The starting design was an antibody Fv directed at the small subunit of acetolactate synthase from Sporomusaceae, or possibly one domain of it. No experiments were involved, so every structure and binding outcome here is a computational prediction.

Target sequence: MKQVLSILLKNQPDALVRLIGVVYRRGFAVESLSVTPAQEPAYACVQAVINDCSASTQLLHQVRKLVPVVSADILSADAVLPKTSLPFSSRHLTT

Starting design: VH: EVQLVESGGGLVQPGKSLKLSCEASGFTFSDYDMHWVRQAPGRGLESVAYIAMKSNLIKYADAVKGRFTVSRDNAKNLLFLQMNILKSEDTAMYYCARLTIPHQYWGQGTMVTVSS VL: DIQMTQSPSSLPASLGDRVTINCQASQDIRRYLNWYQQKPGKAPKLLIYYADRLADGVPSRFSGSGSGRDSSFTISSLESEDIGSYYCQQSDFTSSTFGPGTKLEIK

This is the structural model for those sequences.
């Protein structure tokens, strides 16, 4: 089952690395990652598609503890992903 | 059952202050960003204020900056809106809302009337 | 702040009609665009989020499209329970602006 981790993140030098580190240390593989600037450029909107939801509530709590994380939630992939496209697991960060 | 209950509305004179409260129940309040949205009688919706779950980001509509202050008490499940220097154009129904997707929760609103 | 406009401001329509409401932002909002329905005396109800995603329990006759500055909302076949006001909203967590609304009426 796929879920989307949706995060408002402060733009700090290591914020994204710390975020992704928490996800991988908890045993979740990131299938795809989207990082886009928020309307206020000090912040970024992050959506990470993850394949294993067996401990996703614990993951969410750990992500929320990170200092650069402003807010975070987990959404079902059916709710937010395009229905007609395959996920891009190697999508590059361009922000 | 998720519930958001606003209170503190009423009739006030221009230039005066009023503090709105919103009591949340049925969910872990400290896990969610919260919003104040208002609607003048017969008019559209207007975002007023936003406060992140950790209070580490706060935003206001231009029309209320410097006059309104949003705050929260996560231990008591309370959201507040301090409204100073009230103007007639602040007359509206004020909603407390959790604007999450795909499920949103709105209170029933509290009416604020600013009139001589 | 981002300015939002909607057209039309009032829309009389007959049951079974295809209805389209347009929304325009003053700057690029990508796909951070929601649509709401509001019945008199009630709080707004989310219909569409991320420009084209149906919220839970929303009938499939409702749809949304668009990105960038221009978005639209469509009811494929108007039903009597669809009467009310409709609002677009740009929202990306750090910014939120509603459109002025469109009043949908049965003629």
């Amino acid at each position: 089952m796929k879920q989307v981790l949706s995060i408002l993140l402060k733009n700090q030098p290591d914020a994204l690395v710390r975020l992704i580190g928490v996800v991988y240390r908890r045993g979740f593989a990131v299938e795809s990652l989207s990082v886009t600037p928020a309307q206020e450029p000090a912040y970024a909107c992050v959506q990470a598609v993850i394949n294993d939801c067996s401990a996703s509530t614990q993951l969410l709590h750990q992500v929320r503890k990170l200092v650069p994380v402003v807010s975070a939630d987990i959404l079902s992939a059916d709710a937010v992903l395009p229905k007609t496209s395959l996920p891009f697991s190697s999508r590059h960060l361009t922000t | 059952e998720v519930q958001l209950v606003e209170s503190g509305g009423g009739l006030v004179q221009p230039g005066k202050s009023l503090k709105l409260s919103c009591e949340a129940s049925g969910f872990t309040f400290s896990d969610y960003d919260m919003h104040w949205v208002r609607q003048a009688p017969g008019r559209g919706l207007e975002s007023v204020a936003y406060i992140a779950m950790k209070s580490n980001l706060i935003k206001y509509a231009d029309a209320v900056k410097g006059r309104f202050t949003v705050s929260r008490d996560n231990a008591k499940n309370l959201l507040f809106l301090q409204m100073n220097i009230l103007k007639s154009e602040d007359t509206a129904m004020y909603y407390c809302a959790r604007l999450t997707i795909p499920h949103q929760y709105w209170g029933q609103g509290t009416m604020v009337t600013v009139s001589s | 702040d981002i300015q939002m406009t909607q057209s039309p401001s009032s829309l009389p329509a007959s049951l079974g009609d295809r209805v389209t409401i347009n929304c325009q932002a003053s700057q690029d909002i990508r796909r951070y665009l929601n649509w709401y329905q509001q019945k008199p005396g009630k709080a707004p109800k989310l219909l569409i989020y991320y420009a084209d995603r149906l919220a839970d329990g929303v009938p499939s006759r409702f749809s949304g499209s668009g990105s960038g500055r221009d978005s639209s909302f469509t009811i494929s076949s108007l039903e009597s329970e669809d009467i009310g006001s409709y609002y677009c909203q740009q929202s990306d967590f750090t910014s939120s602006t509603f459109g002025p609304g469109t009043k949908l009426e049965i003629k």

Binder residues carry H: or L: for the heavy or light chain and are numbered sequentially along each, while target residues have no prefix.

The heavy chain sat over the stretch from helical Arg64 to the strand bearing Val70 and Ser71. H:Asp31 formed a salt bridge with Arg64, H:Asp33 hydrogen-bonded to Ser71, and H:Lys54 bonded to the backbone of Arg64, Leu66 and Val69. CDR-H3 reached Leu75 through H:Ile101. In the light chain, CDR-L3 covered Leu8 and Tyr43 and joined CDR-L1 around loop residue Gln39, while CDR-L2 and the adjacent framework met the helical turn at Ala79 and Val80.

## Mutant 1

Combining H:Met53Val, H:Leu57Met and L:Tyr32Val gave a far poorer predicted binder than the start. In CDR-H2, H:Met53 had rested against Arg64 and Ser71, and H:Leu57 against Tyr43 and Val70, while L:Tyr32 had only grazed Thr36 and Cys45. The mutant could not be placed reliably on the target. A short, branched valine may lack the reach of methionine, but the three replacements could not be judged separately.

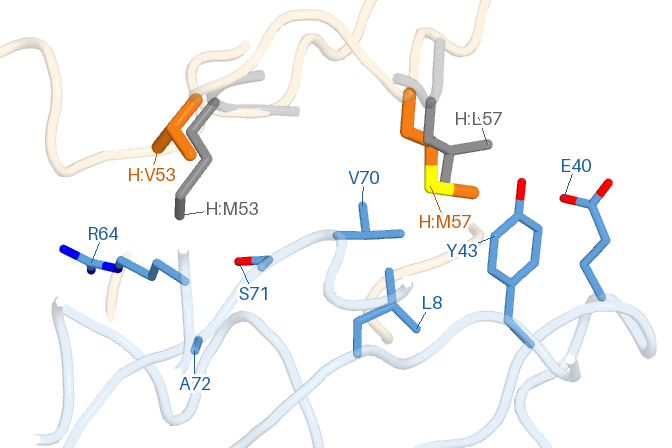
H:Leu57Met and H:Met53Val near Tyr43, Arg64, Val70 and Ser71, with old side chains gray, new ones orange and target residues blue. Throughout, dashed lines are the polar contacts of just the one model drawn; the discussion ignores those that don't recur across predictions.

## Mutant 2

L:Tyr49Asn with L:Ser95Glu greatly underperformed the start in silico. The framework tyrosine had covered Ala79 and hydrogen-bonded to its backbone, and the CDR-L3 serine had touched Gln39. No trustworthy pose emerged. Losing the aromatic surface could have been costly, as could bringing a carboxylate near the loop that carries Glu40.

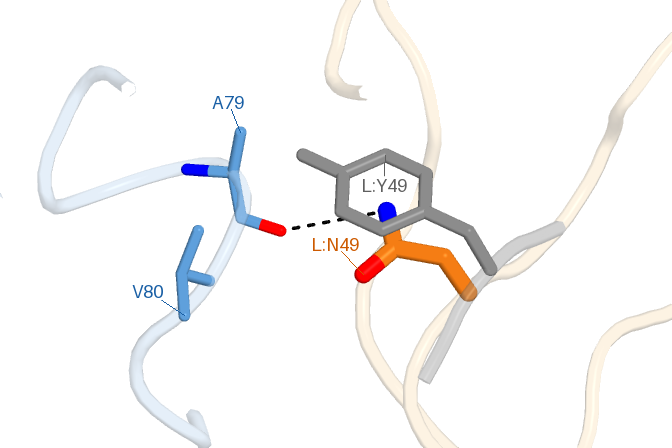
L:Tyr49Asn beside Ala79 and Val80.

## Mutant 3

With H:Leu57Tyr and L:Tyr32Lys, the modelled interaction became stronger, and this mutant became the working design. H:Tyr57 kept the leucine's contacts with Tyr43 and Val70, and also lay against Glu40 and hydrogen-bonded to it. A ring tipped with a hydroxyl plausibly suits a hydrophobic patch with an acidic rim. L:Lys32 made no lasting target contact, though its contribution was not isolated.

Elsewhere, L:Phe93 reached Ser71, and new hydrogen bonds joined L:Ser95 to Gln39 and L:Arg53 to the Asp78 backbone. The H:Lys59 salt bridge to Glu40 was lost, along with the packing of H:Asp31 against Arg64 and H:Asn56 against Val70.

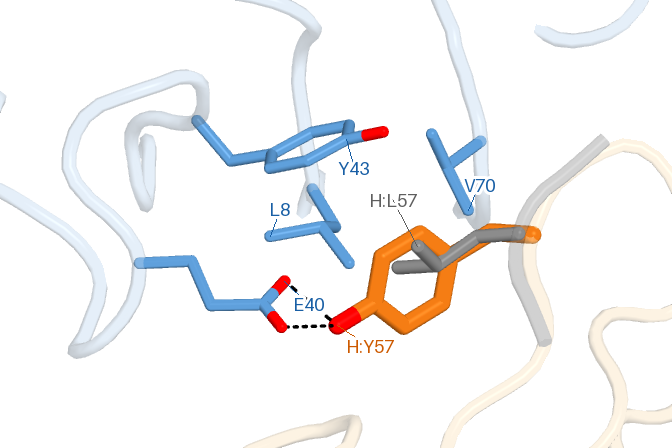
H:Leu57Tyr among Leu8, Glu40, Tyr43 and Val70.

## Mutant 4

L:Phe93Leu was predicted to be deleterious. In the working design, this CDR-L3 ring spread across Ser6, Ile7, Leu8, Cys45 and Ser71, whereas leucine reached only Leu8. L:Thr94 gained contact with Leu8 and the H:Lys59 salt bridge returned, but L:Arg31 left Pro82. Hydrophobicity alone seemed insufficient on these strands, which a broad, flat side chain covered more fully.

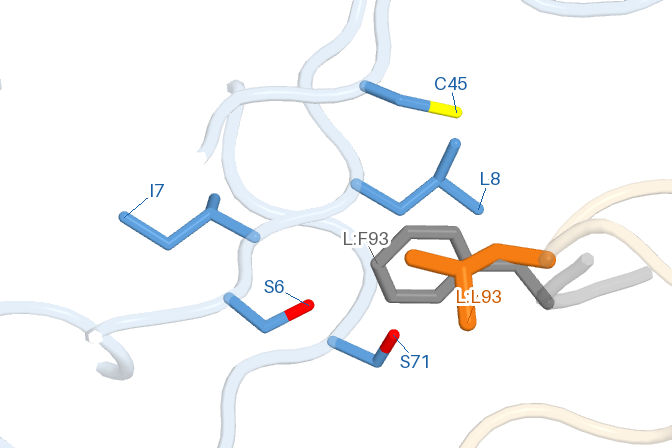
L:Phe93Leu against Ser6, Ile7, Leu8, Cys45 and Ser71.

## Mutant 5

H:His103Ser was predicted to be neutral and was not kept. Neither residue at this CDR-H3 position engaged the target consistently, which probably explains the tolerance.

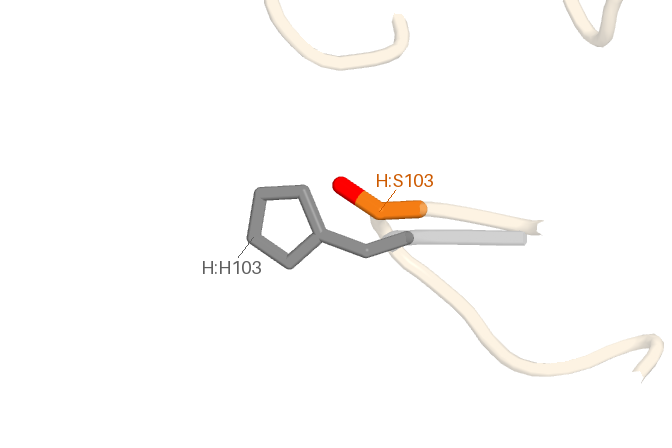
H:His103Ser, with no target residue near enough to be drawn.

## Mutant 6

Pairing H:Lys54Arg with L:Phe93Leu was far inferior to the working design by the score. Leucine again touched only Leu8. Arginine preserved the backbone bonds to Leu66 and Val69 but lost the one to Arg64, and gains that included a bond from L:Gln90 to Gln39 did not compensate. Because the leucine alone had cost less, arginine probably added a penalty. Lysine's compact ammonium group may fit this cluster of backbone carbonyls better than a flat guanidinium does.

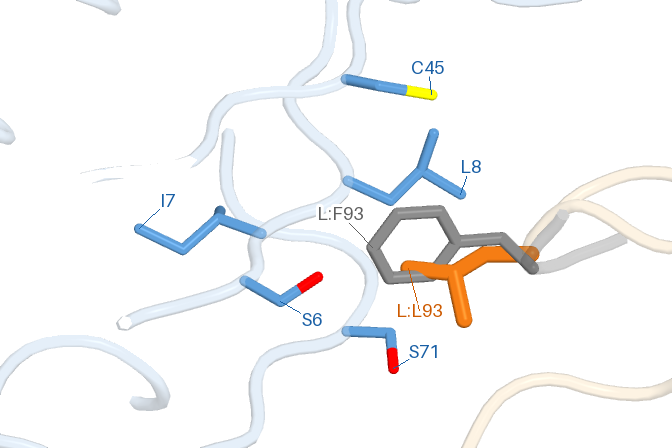
L:Phe93Leu beside Ser6, Ile7, Leu8, Cys45 and Ser71.

## Mutant 7

H:Met53Tyr outperformed the working design in silico and was carried forward. Tyrosine gave up the methionine's contact with Ser71, but stayed against Arg64 and added a hydrogen bond to its backbone. As the only replacement, it accounted for the gain, probably because it offered both a ring to lie along the arginine and a polar anchor that methionine could not supply.

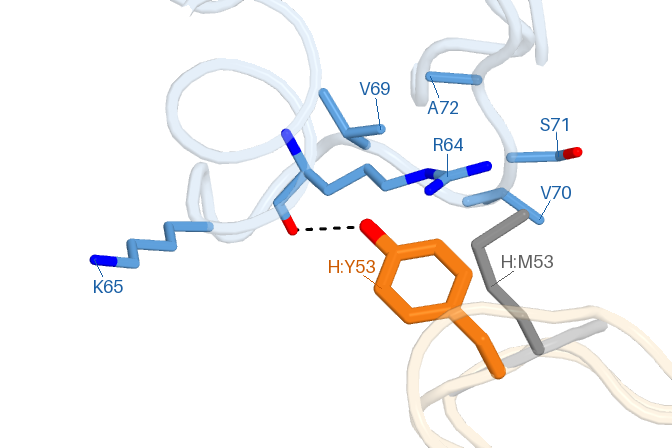
H:Met53Tyr near Arg64, Val69, Val70 and Ser71.

## Mutant 8

L:Tyr49Trp, L:Arg53Asn and L:Ser95Gln together made a better predicted binder, and all three entered the working design. Tryptophan maintained the aromatic cover over Ala79. L:Arg53 had bonded to the backbone of Asp78, Ala79 and Leu81 while lying against Ala79 and Lys83. Asparagine gave up those bonds, stayed against Ala79 and hydrogen-bonded to Lys83, perhaps relieving repulsion between two positive side chains.

L:Gln95 retained the hydrogen bond to Gln39 and added packing against it. Meanwhile L:Arg31 gained a bond to the Ala79 backbone, and L:Phe93 exchanged Cys45 for Ala72. The benefit could not be assigned to any one replacement.

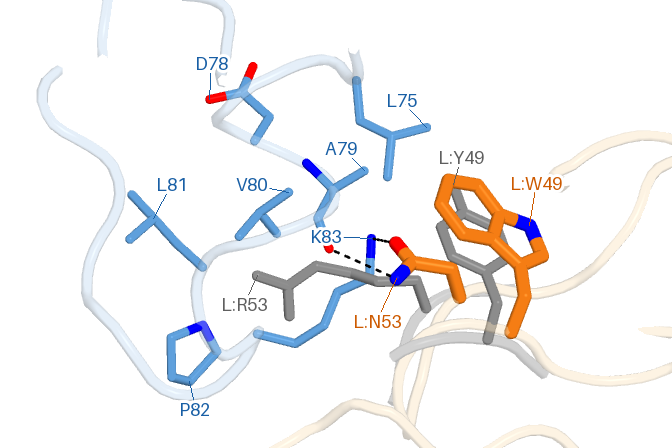
L:Arg53Asn and L:Tyr49Trp near Leu75, Ala79, Val80 and Lys83.

## Mutant 9

The modelled interaction became much weaker with H:Tyr53Asp and L:Arg31Ile, and no dependable pose was found. The pair removed the ring against Arg64 and a CDR-L1 arginine that had bonded to the backbone of Ala79 and Val80 and touched Pro82. Aspartate might seem a natural partner for Arg64, but it offers little packing surface, and isoleucine has no side-chain donor. Either change could have been responsible.

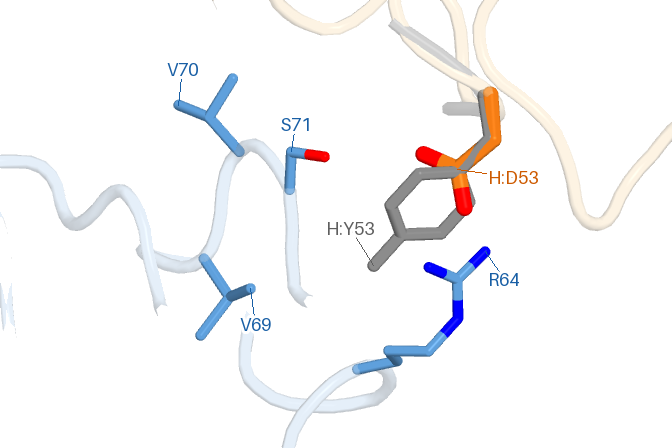
H:Tyr53Asp overlaid on the earlier design's pose, near Arg64, Val69, Val70 and Ser71.

## Mutant 10

L:Phe93Ile underperformed the working design in silico. Isoleucine held Leu8 and Ser71 but let go of Ser6, Ile7 and Ala72. As with leucine, L:Thr94 picked up contact with Leu8 without making good the loss, again suggesting that the breadth of the ring mattered.

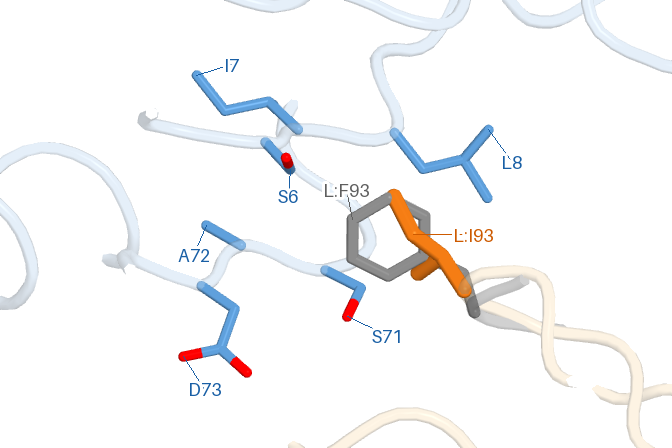
L:Phe93Ile over Ser6, Ile7, Leu8, Ser71 and Ala72.

## Mutant 11

H:Tyr32Asn with L:Arg30Lys was about level by the score, so the working design stood. Asparagine skimmed Arg64 just as tyrosine had, while lysine lost the arginine's faint contact with Gln47. L:Trp49 gained contact with Leu75. Both replaced residues seemed too peripheral to matter much.

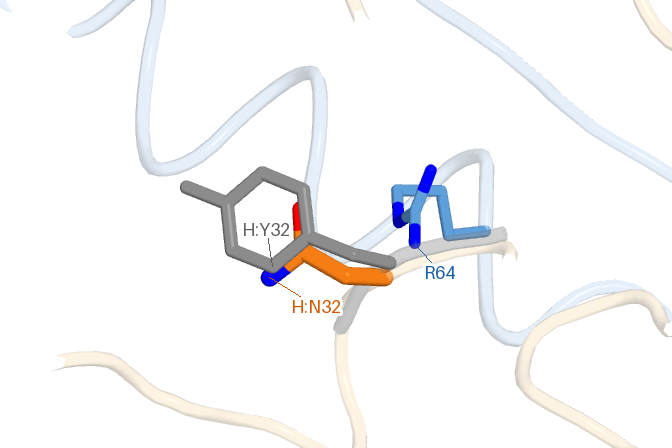
H:Tyr32Asn next to Arg64.

## Mutant 12

H:Asp33Leu and L:Gln27Glu were jointly predicted to be strongly deleterious, and the model could not settle on a pose. The aspartate in CDR-H1 had hydrogen-bonded to Ser71, which a leucine side chain cannot do. The glutamine in CDR-L1 had by then only brushed Gln39. The lost bond was the likelier cause, although the new negative charge could also have contributed.

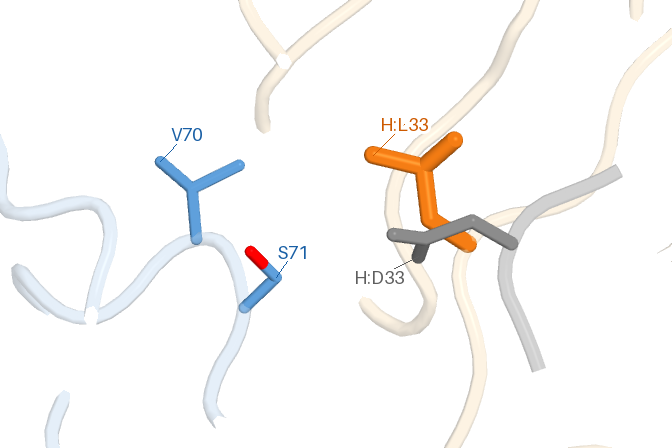
H:Asp33Leu beside Val70 and Ser71.

## Mutant 13

Introducing H:Tyr53His, H:Asn56Asp and L:Asp92Phe produced a poorer predicted binder. Histidine kept the contacts with Arg64 and added a bond to the Val70 backbone. H:Asp56 traded the asparagine's bond to the Val69 backbone for a salt bridge with Lys10, and neither residue at L:92 engaged the target steadily.

H:Tyr57 also reached Leu8 and H:Lys59 paired with Glu40, but H:Asp31 lost its bond to Arg64 and L:Phe93 lost Ser6 and Ile7. Exposed salt bridges may have been worth less than the packing and hydrogen bonds given up.

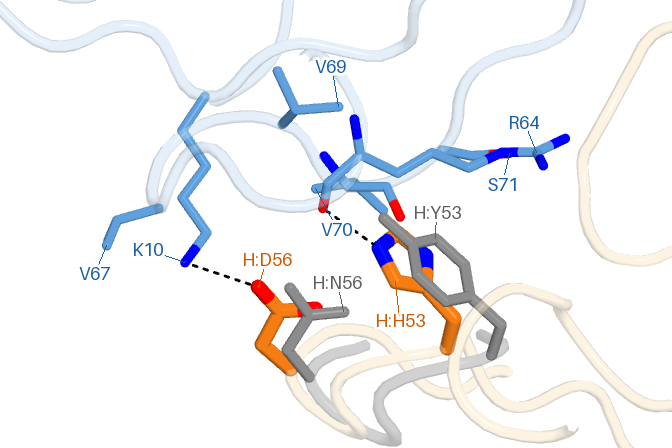
H:Tyr53His and H:Asn56Asp near Lys10, Arg64, Val69 and Val70.

## Mutant 14

The combination of H:Asn56Leu and L:Arg31His was markedly inferior by the score. Leucine lost the bond to the Val69 backbone and found no stable contact in its place. Histidine lay against Val80 and Pro82 and still bonded to the Val80 backbone, but no longer to that of Ala79. L:Phe93 also left Ala72, while L:Ile2 gained Gln39. Losing backbone bonds in two separate regions offered a plausible explanation.

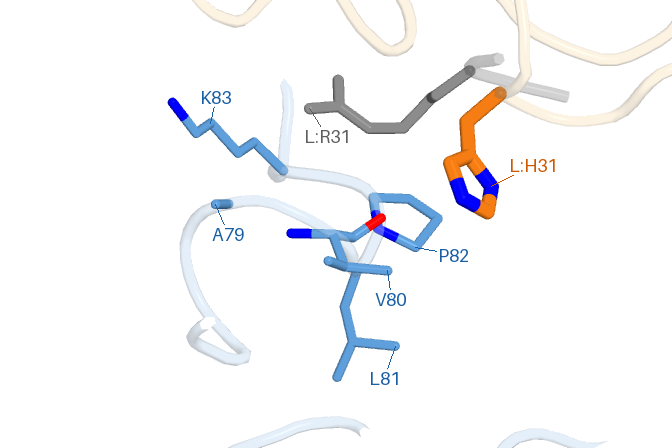
L:Arg31His alongside Ala79, Val80, Pro82 and Lys83.

## Mutant 15

L:Asp92Asn left the modelled interaction essentially unchanged and was not adopted. Neither side chain had a persistent target partner, so the charge here appeared dispensable. L:Arg31 came close to the like-charged Lys83 without an evident net cost.

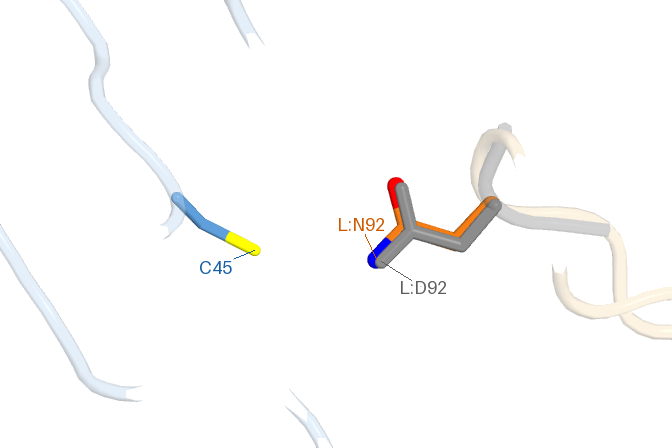
L:Asp92Asn near Cys45.

## Mutant 16

H:Tyr50Phe with H:Tyr57Arg underperformed the working design in silico by a wide margin. Phenylalanine lost the tyrosine's marginal contacts with Val70 and Ser71. H:Arg57 remained against Tyr43 and Val70, and formed a salt bridge with Glu40 in place of the tyrosine's hydrogen bond and packing. These modest changes did not readily explain so large a drop. A flexible, charged side chain may suit the patch less well than a ring, or the H:Tyr50 hydroxyl may have supported the binding loops.

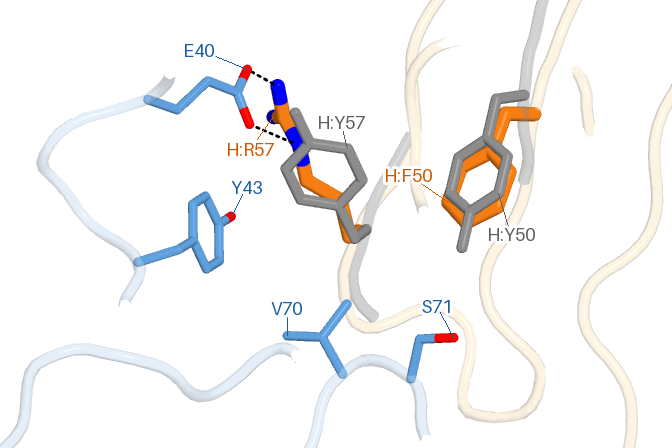
H:Tyr57Arg and H:Tyr50Phe near Glu40, Tyr43, Val70 and Ser71.

## The final design

Mutant 8 was the best overall and a far better predicted binder than the start, with a confidently modelled interface. It carried H:Met53Tyr, H:Leu57Tyr, L:Tyr32Lys, L:Tyr49Trp, L:Arg53Asn and L:Ser95Gln.

Final sequences: VH: EVQLVESGGGLVQPGKSLKLSCEASGFTFSDYDMHWVRQAPGRGLESVAYIAYKSNYIKYADAVKGRFTVSRDNAKNLLFLQMNILKSEDTAMYYCARLTIPHQYWGQGTMVTVSS VL: DIQMTQSPSSLPASLGDRVTINCQASQDIRRKLNWYQQKPGKAPKLLIWYADNLADGVPSRFSGSGSGRDSSFTISSLESEDIGSYYCQQSDFTQSTFGPGTKLEIK

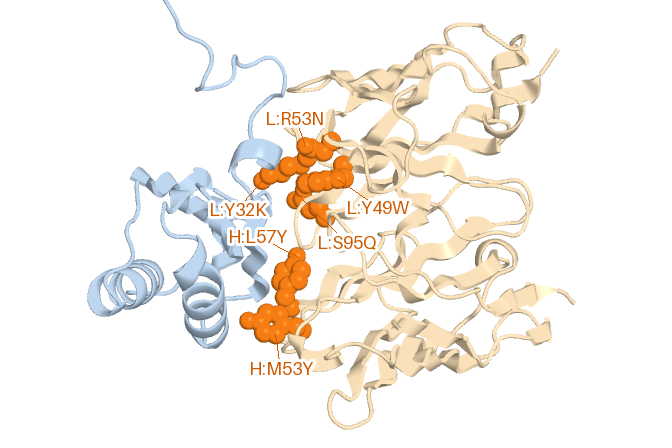
The whole final complex, with the target pale blue, the binder pale orange and side chains that differ from the start as orange spheres.

The predictions favored aromatic side chains at the main packing sites. The clearest cases, each tested alone, were tyrosine at H:53 against Arg64 and phenylalanine at L:93 across the strands around Leu8 and Ser71. Combined replacements also supported tyrosine at H:57 among Glu40, Tyr43 and Val70, and tryptophan at L:49 over Ala79.

Around those rings, the models favored hydrogen bonds, many to the target's backbone. These came from H:Lys54 and H:Asn56 along the stretch from Arg64 to Val69, L:Arg31 at Ala79 and Val80, and H:Asp33 at Ser71. Neutral amides appeared to suit L:53 beside Lys83 and L:95 beside Gln39, though these too were tested only in combination. H:32, H:103, L:30 and L:92 tolerated the changes made in the neutral mutants.

The predictions argued against leucine or isoleucine at L:93 and arginine at H:54. Less directly, they discouraged small side chains at H:53 or L:49, nonpolar residues in place of the hydrogen-bonding ones, and giving up an aromatic ring or a backbone bond to gain a salt bridge.